The target is Mini-ribonuclease 3 from Clostridia, an RNA-cleaving enzyme, and the sequence used may cover only one domain of it. Its binding site combines a surface of helices with a neighbouring loop.

Target sequence: MEHLTEKFDAQSLNALSTLTLAHVGDGVYELLARTHVARNGACRSKQMHSRTVALARAEAQSRAAHALIPHLTEEEQDVFRRGRNARPKTVPRHASSEEYAYATALEALFGWLYLSGRNERVLALWEIAREASEA

Starting design, a helical minibinder of 94 residues: NKFEEFEDEFWDRFDKLFEKFLEEADDDDEEDLEAYQEILQRRLSRLFAIFEEEAEQMGDEDAEKFLELYEQTMDAQLERHGQMIEELLEAADQ

Co-folded model of the target and the binder:
Amino acid sequence: MEHLTEKFDAQSLNALSTLTLAHVGDGVYELLARTHVARNGACRSKQMHSRTVALARAEAQSRAAHALIPHLTEEEQDVFRRGRNARPKTVPRHASSEEYAYATALEALFGWLYLSGRNERVLALWEIAREASEA
Amino acid sequence: NKFEEFEDEFWDRFDKLFEKFLEEADDDDEEDLEAYQEILQRRLSRLFAIFEEEAEQMGDEDAEKFLELYEQTMDAQLERHGQMIEELLEAADQ
């Protein structure tokens, strides 16, 4: 049995669809957001949820994504672009197309970084993303 | 096709669920609930897309069996999130 924390090799990682990367990245980003809120004084379930949602909504993630772009390596920019250009067969309802695209790009990037084992990079980019989302 | 029919029916139920909660929410909760609706819509739309990609790699009989599991999974997600929203709104009365 493989351990969940074992990193993907490059070939296996390239076989994952961009939507799968974003799916994993949504979990990574949610974990980071919830941890941040817990460390910064939220003491009731509604306040915890409300503050986490403020970081995870598409508008906030789009701001975070734009703030990250100047800091991305060429490889990271390629992943980000794949996420922004993802074309699911089912079009999301009731959403800004641009905000969804940038949020998906952000999540694909975080999923890719996590699955490739680049945890220090995940944390570094999270700090930029968090600051932009909270501004 | 049957995936599209299920998805359309699912989104109708999703919309009705949130419509109910938004009618019951006070002004303080309304913005948070709308943001949560957006987040869930995005997550669930992605799951639909992932499941449809998986189904495209199957033969027709296998895809039909997979559709049943997929319907059960998505129905459970909607029920679970509805219960979670109720609990969060009740906790706000503290």

All structures and outcomes described here are predictions from a model, and none has been checked by experiment. The starting design laid its second helix across the site, flanked by contacts from its first and third helices. Each trial edited the best binder so far, called the parent, and was compared with it.

Trial 1 made D32->T and A35->G in the second helix, and the predicted effect was positive. Binder D32 had hydrogen-bonded to target S50 and rested against it. Threonine gave up that bond but packed against both S50 and V53 of the target, which may suit its methyl group better than a carboxylate. Glycine kept only a light touch on target V53 and R57, where alanine had packed against R57. The share of each edit could not be separated, and both were carried forward.

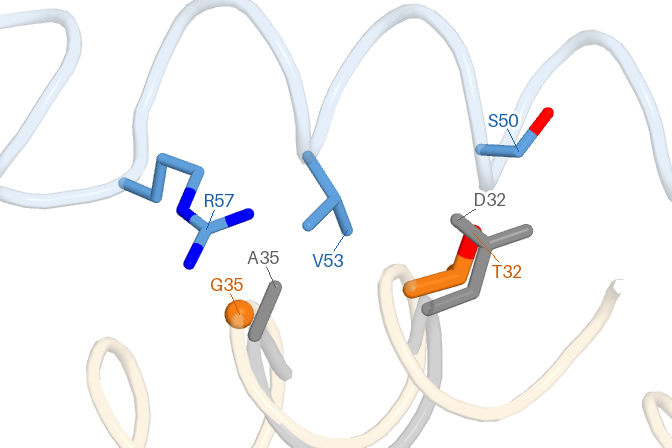
D32->T and A35->G beside target S50, V53 and R57, with old side chains in gray, new ones in orange and target residues in blue. In every panel, a dashed line is a polar contact in that particular model; the text counts only contacts that most of the models share.

Trial 2 combined E31->M in the second helix with L88->K in the third, leaving a design much less likely to bind, by the model. Binder E31 had formed a salt bridge with target R57, and binder L88 had lain against target K46 and H49. The variant could not be placed reliably on the target. Methionine cannot form that bridge, and the new lysine would put a positive charge near the target's own, so either edit may have contributed.

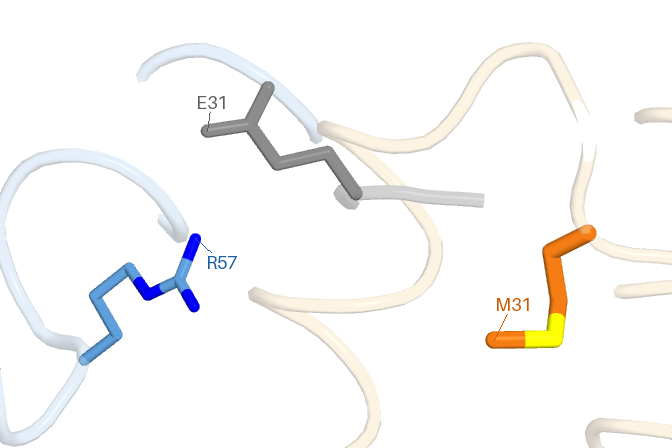
E31->M near target R57, with the variant laid onto the parent's pose.

In trial 3, E7->S and Q94->D left predicted binding essentially unchanged. Binder E7, in the first helix, had hydrogen-bonded to target T90, which the shorter serine only grazed. Binder position 94, at the end of the chain, made no lasting contact with either side chain. Some contacts with target R93 to A95 were rearranged without net benefit, and the parent was retained.

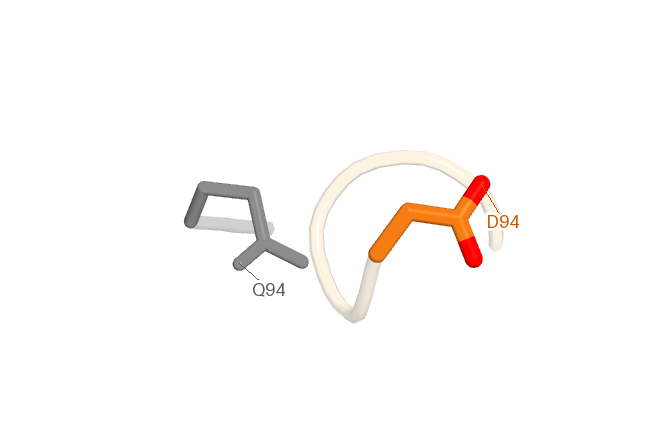
Q94->D, with the old binder laid onto the new pose and no target residue close enough to draw.

Trial 4 introduced I39->V and R46->E in the second helix, and the design was predicted to bind worse. Binder I39 had packed against target V53, A56 and R57. Binder R46 had stretched along target L19, A22 and H23 and formed a salt bridge with E107. No dependable pose emerged for the variant. Valine may have filled less of the first patch, while glutamate would face the like charge of target E107, but the trial did not distinguish these explanations.

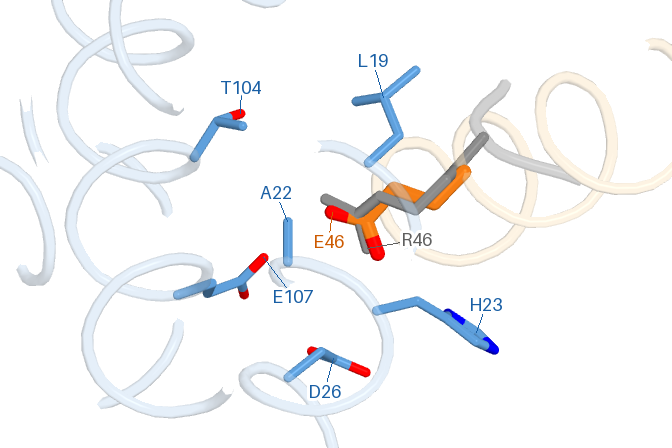
R46->E among target L19, A22, H23, D26, T104 and E107.

Trial 5 tried E7->M, and its predicted effect was neutral. The hydrogen bond to target T90 disappeared and methionine found no regular partner, while binder Y36 gained packing against target H49. Together with the earlier serine, this suggested that the T90 bond was dispensable. The edit was not kept.

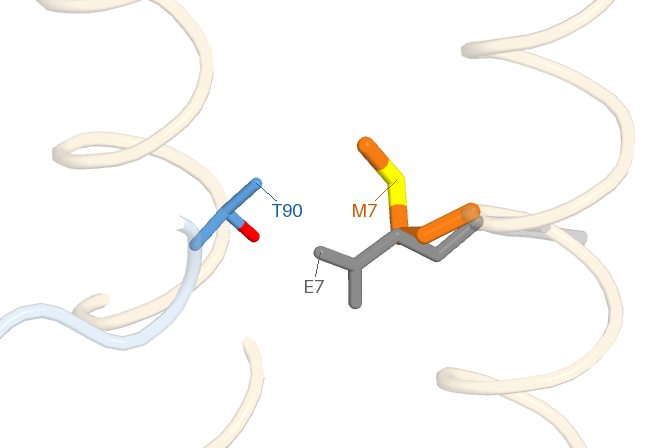
E7->M near target T90.

With D8->F in trial 6, the design was about as likely to bind as its parent, by the model. Neither side chain at this first-helix position held on to the target, although binder Y36 again settled against target H49. An aromatic ring presumably offers little where it has no surface to cover, and D8 stayed.

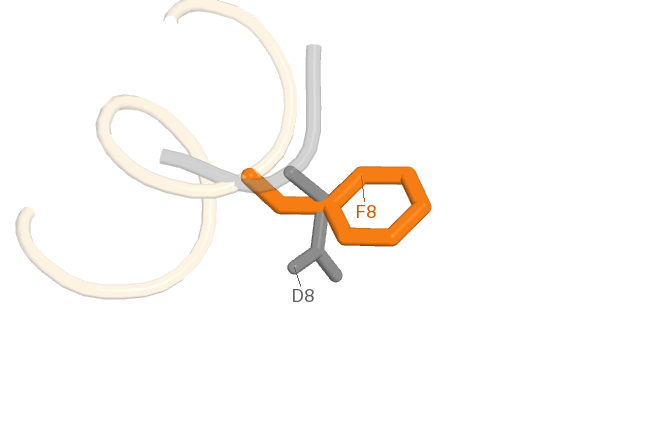
D8->F, with no target residue close enough to draw.

Trial 7 paired T32->Q with I39->Y, and the predicted effect was strongly negative. In the parent, binder T32 lay against target S50 and V53, and binder I39 against target V53, A56 and R57. Both replacements were larger, and the model could no longer settle on a bound arrangement. Crowding around target V53 was a plausible cause, though it could not be assigned to one edit.

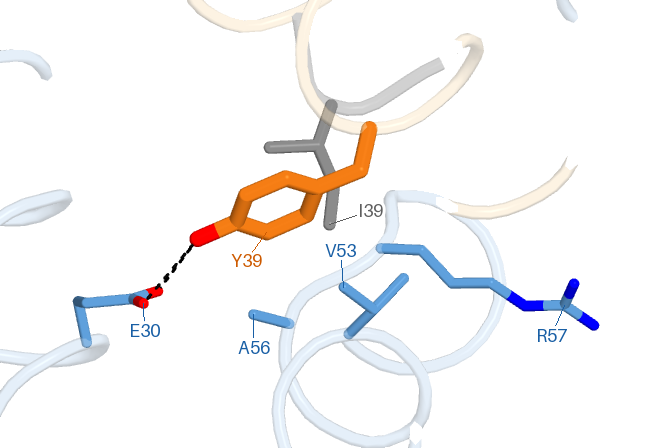
I39->Y beside target E30, V53, A56 and R57.

Trial 8 shortened a second-helix side chain with E38->D, and the design was predicted to bind better. Glutamate had hydrogen-bonded to the backbone of target A58 and packed against A58 and A95. Aspartate instead bonded to the backbone of target R93, H94 and A95 and rested against H94. Backbone NH groups in a loop can cradle a carboxylate, and the shorter reach seemed to position it well for this. Binder W11 and Q41 also gained contacts with target T90, and the variant became the parent.

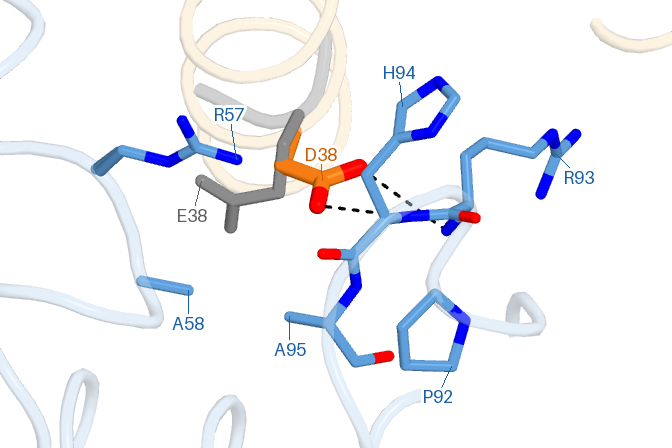
E38->D among target R57, A58, P92, R93, H94 and A95.

Trial 9, D15->Q in the first helix, made no real difference to predicted binding. Binder D15 had formed a salt bridge with target R93, which glutamine only brushed. Binder E19, a helical turn away, took up a bridge to the same arginine and may have compensated. The parent kept D15.

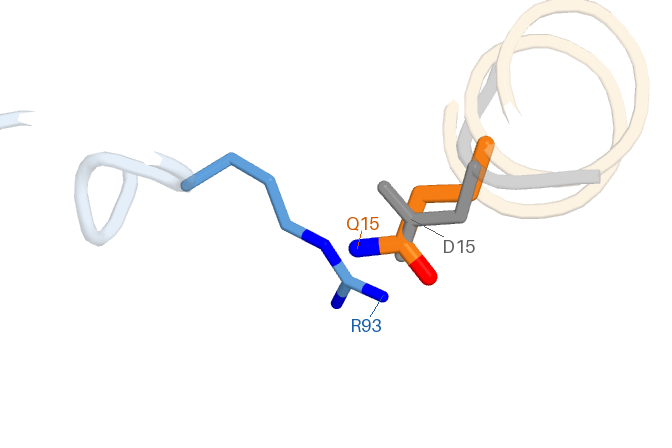
D15->Q beside target R93.

Reversing a second-helix charge with E34->R in trial 10 had a negative predicted effect. Binder E34 had packed against target H94, whereas arginine made no persistent contact. Binder D38 regained the contacts with target A58 seen for the earlier glutamate, and binder W11, T32 and Y36 lost packing against target T90, V53 and H49, respectively. A positive charge may have been unwelcome near target R57 and the basic loop.

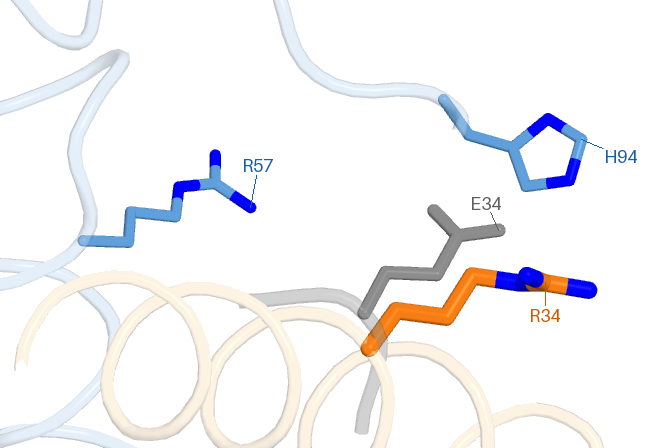
E34->R near target R57 and H94.

Trial 11 made S45->G in the second helix, and the design was more likely to bind, by the model. Serine had only skimmed target T90, and glycine had no stable contact of its own. Elsewhere, binder D38 gained a hydrogen bond to target Y100, while binder R43 lost packing against target D26. Glycine usually costs helix stability, so removing the side chain may have helped by making room for the target loop, although the contacts did not establish this. G45 was carried forward.

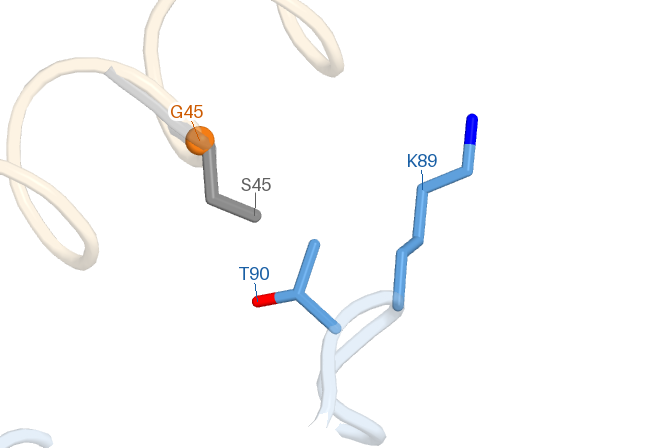
S45->G near target K89 and T90.

In trial 12, E34->Y and Q41->N gave a design predicted to bind worse. Tyrosine kept the packing against target H94 and added a hydrogen bond involving the backbone. The larger change was at binder position 41, in the second helix. Glutamine had bonded to target T90 and Y100 and to the backbone of V91 and R93, while the shorter asparagine merely packed against target P92. The salt bridge from binder D15 to target R93 also went. Lost reach into the loop was a reasonable explanation, but neither edit was tested alone.

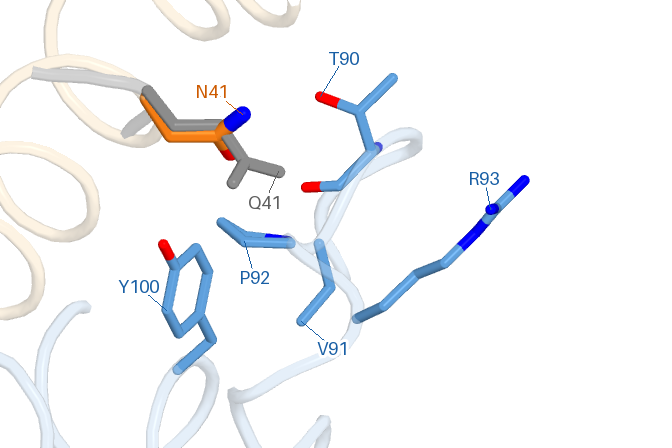
Q41->N among target T90, V91, P92, R93 and Y100.

Trial 13 lengthened two acidic side chains with D15->E and D29->E, and the predicted effect was negative. Binder E15 kept the salt bridge to target R93, and binder E29, early in the second helix, kept the one to target K46 and added packing. However, binder D38 lost its bond to target Y100, and binder Q41 lost its hold on target R93. The extra length may have shifted the binder against the loop, so that keeping both charge pairs was not enough.

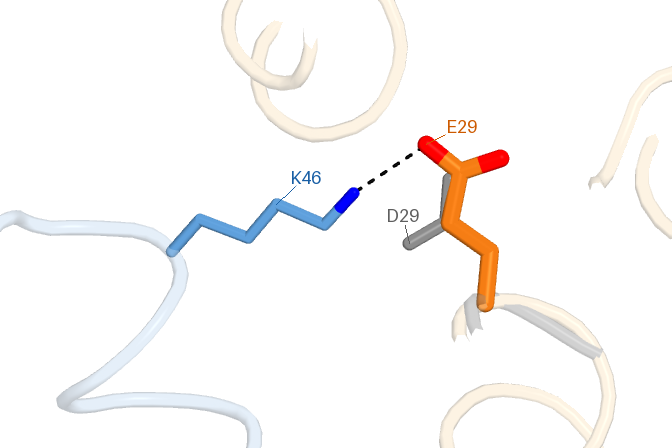
D29->E beside target K46.

After I50->T in trial 14, the design was predicted to bind far worse. Binder I50, further along the second helix, had touched target L19 and H23 only lightly, yet the variant had no well-defined pose. So faint a contact did not readily explain so large a loss. The smaller, polar threonine may have weakened a nonpolar edge of the interface or the binder's own packing.

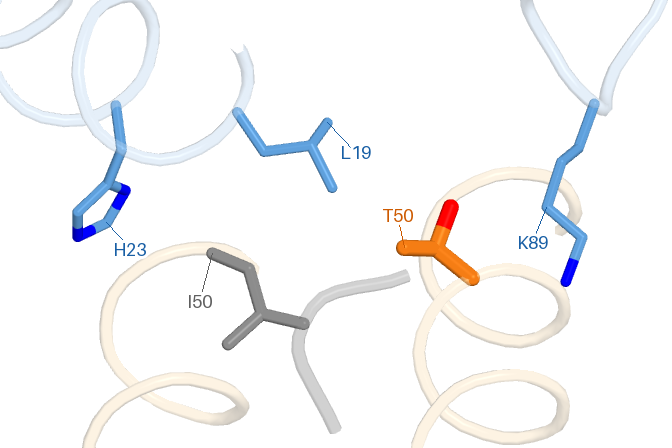
I50->T near target L19, H23 and K89, with the variant laid onto the parent's pose.

Trial 15 brought together E7->Q and Q37->W, which made the design much less likely to bind, by the model. Binder position 7 exchanged a salt bridge with target K89 for a hydrogen bond to T90. Binder Q37, in the second helix, had packed against target R93 and H94 and hydrogen-bonded to H94, and tryptophan retained none of this. Binder E31, T32 and E34 lost contacts too. Because position 7 had tolerated other edits, albeit in an earlier parent, the bulky tryptophan was the likelier cause.

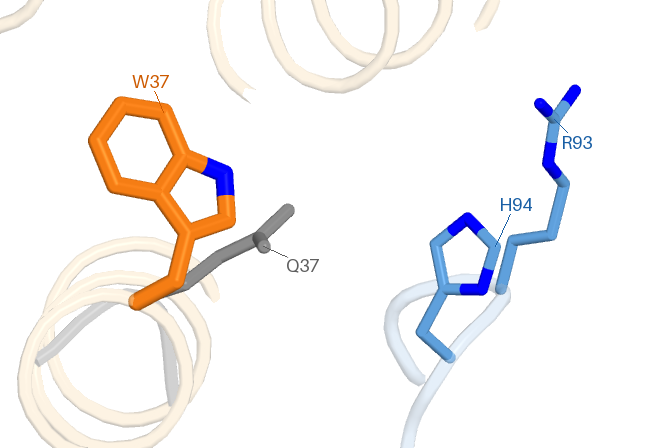
Q37->W beside target R93 and H94.

For trial 16, D38->M with R43->S, the predicted effect was strongly negative. Binder D38 had bonded to the target backbone from R93 to A95 and to Y100, despite sitting near the like charge of target E59. Binder R43, also in the second helix, had formed salt bridges with target D26 and E30. Methionine cannot reproduce the carboxylate's bonding, and serine lacks the arginine's charge and reach. The model found no convincing pose, and the cost of each edit remained unknown.

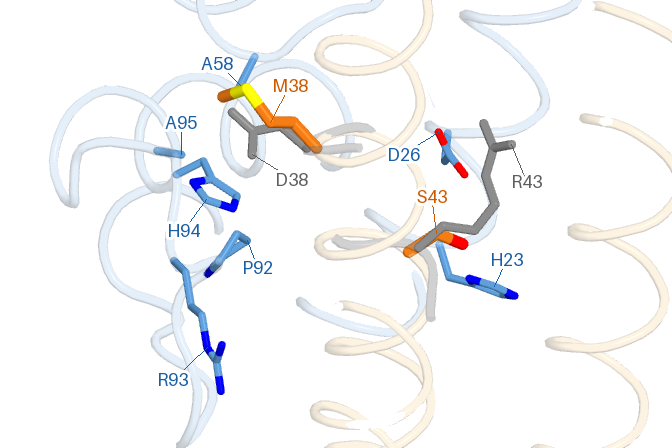
D38->M and R43->S with target H23, D26, A58 and P92 to A95.

Trial 17 trimmed the third helix with L88->A, and the design was predicted to bind much worse. Leucine had packed against target K46 and H49, and alanine was too short to stay in touch with them. Across the interface, binder D38 lost its bonds to the backbone of target R93 and A95. This suggested that nonpolar bulk at binder position 88 helped hold the whole binder in place, which would also fit the earlier lysine variant.

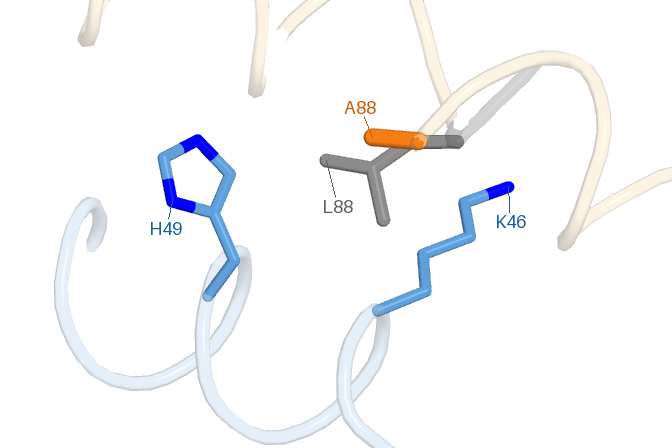
L88->A beside target K46 and H49.

Trial 18 made R46->I, with no appreciable predicted effect. Arginine had packed against target A22 and H23 and formed a salt bridge with E107, whereas isoleucine packed against target L19. Binder R43 also regained packing against target D26. Nonpolar contact could apparently stand in for the charge pair, so the loss in trial 4 more plausibly came from the added negative charge or from I39->V. The parent kept R46.

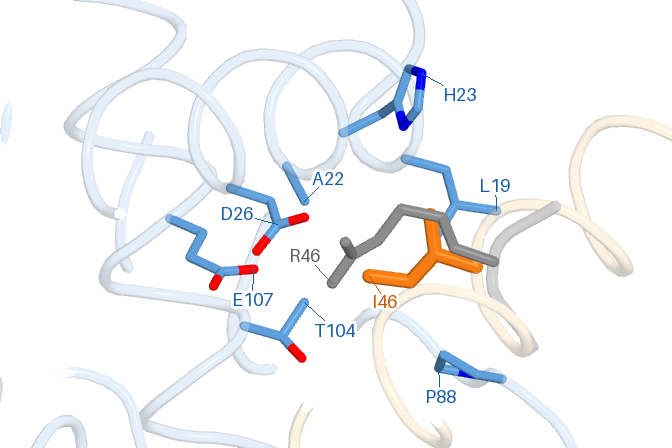
R46->I among target L19, A22, H23, D26, P88, T104 and E107.

Trial 19 combined Q41->R with L88->F, and the design was more likely to bind, by the model. Binder R41 kept hydrogen bonds to target T90 and V91, both involving backbone, and packed against R93 despite their like charges. It gave up glutamine's bonds to target Y100 and R93. Binder F88 kept the packing against target K46 and H49 and added a backbone-mediated bond to K46, which binder A91 now also touched. Binder D38 gained packing against target P92 and R93 but lost a bond to Y100. The long arginine and the broader ring could each have helped, and both were kept.

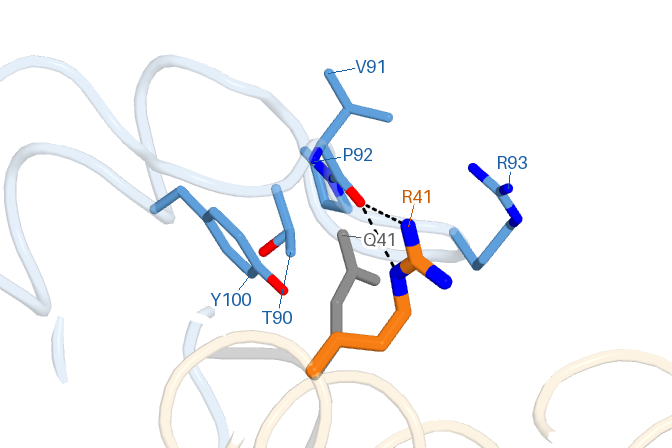
Q41->R among target T90, V91, P92, R93 and Y100.

That variant was the best design overall. It carried D32->T, A35->G, E38->D, Q41->R, S45->G and L88->F, had a confidently modelled interface, and was predicted to bind far better than the starting design.

Final design: NKFEEFEDEFWDRFDKLFEKFLEEADDDDEETLEGYQDILRRRLGRLFAIFEEEAEQMGDEDAEKFLELYEQTMDAQLERHGQMIEEFLEAADQ

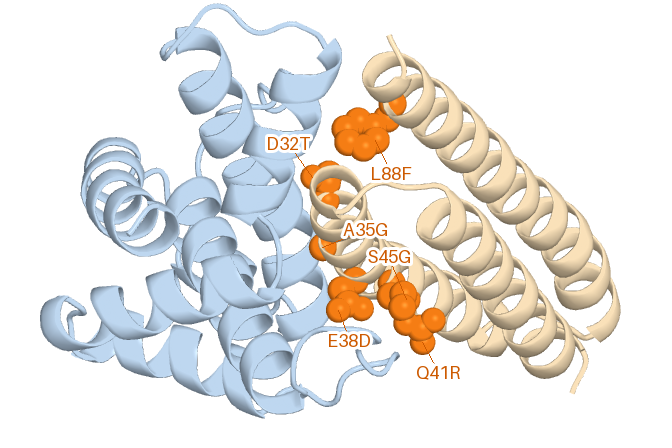
The whole final complex, with the target in pale blue, the binder in pale orange and the side chains that differ from the start as orange spheres.

Against this target, the predictions favored a binder that engaged the loop from K89 to A95 while staying braced on the helices. At the loop, they preferred a short carboxylate at binder position 38 and a long hydrogen-bonding side chain at 41, supported by binder E34 and Q37 against target H94 and by glycine at 45. On the helices, they favored a large nonpolar residue at binder 88 against target K46 and H49, and isoleucine at binder 50 near target L19 and H23. Compact side chains at binder 32, 35 and 39 around target V53, and binder R43 opposite target D26 and E30, were also favored, though that evidence came from paired edits.

Binder positions 7 and 8 were permissive, 15 tolerated glutamine, and 46 accepted either arginine or isoleucine. The predictions argued most directly against alanine at binder 88, threonine at 50 and arginine at 34. With less certainty about the individual edits, they also disfavored added bulk at binder 32, 37 and 39, a shorter side chain at 41, longer acids at 15 and 29, a negative charge at 46 and a positive one at 88.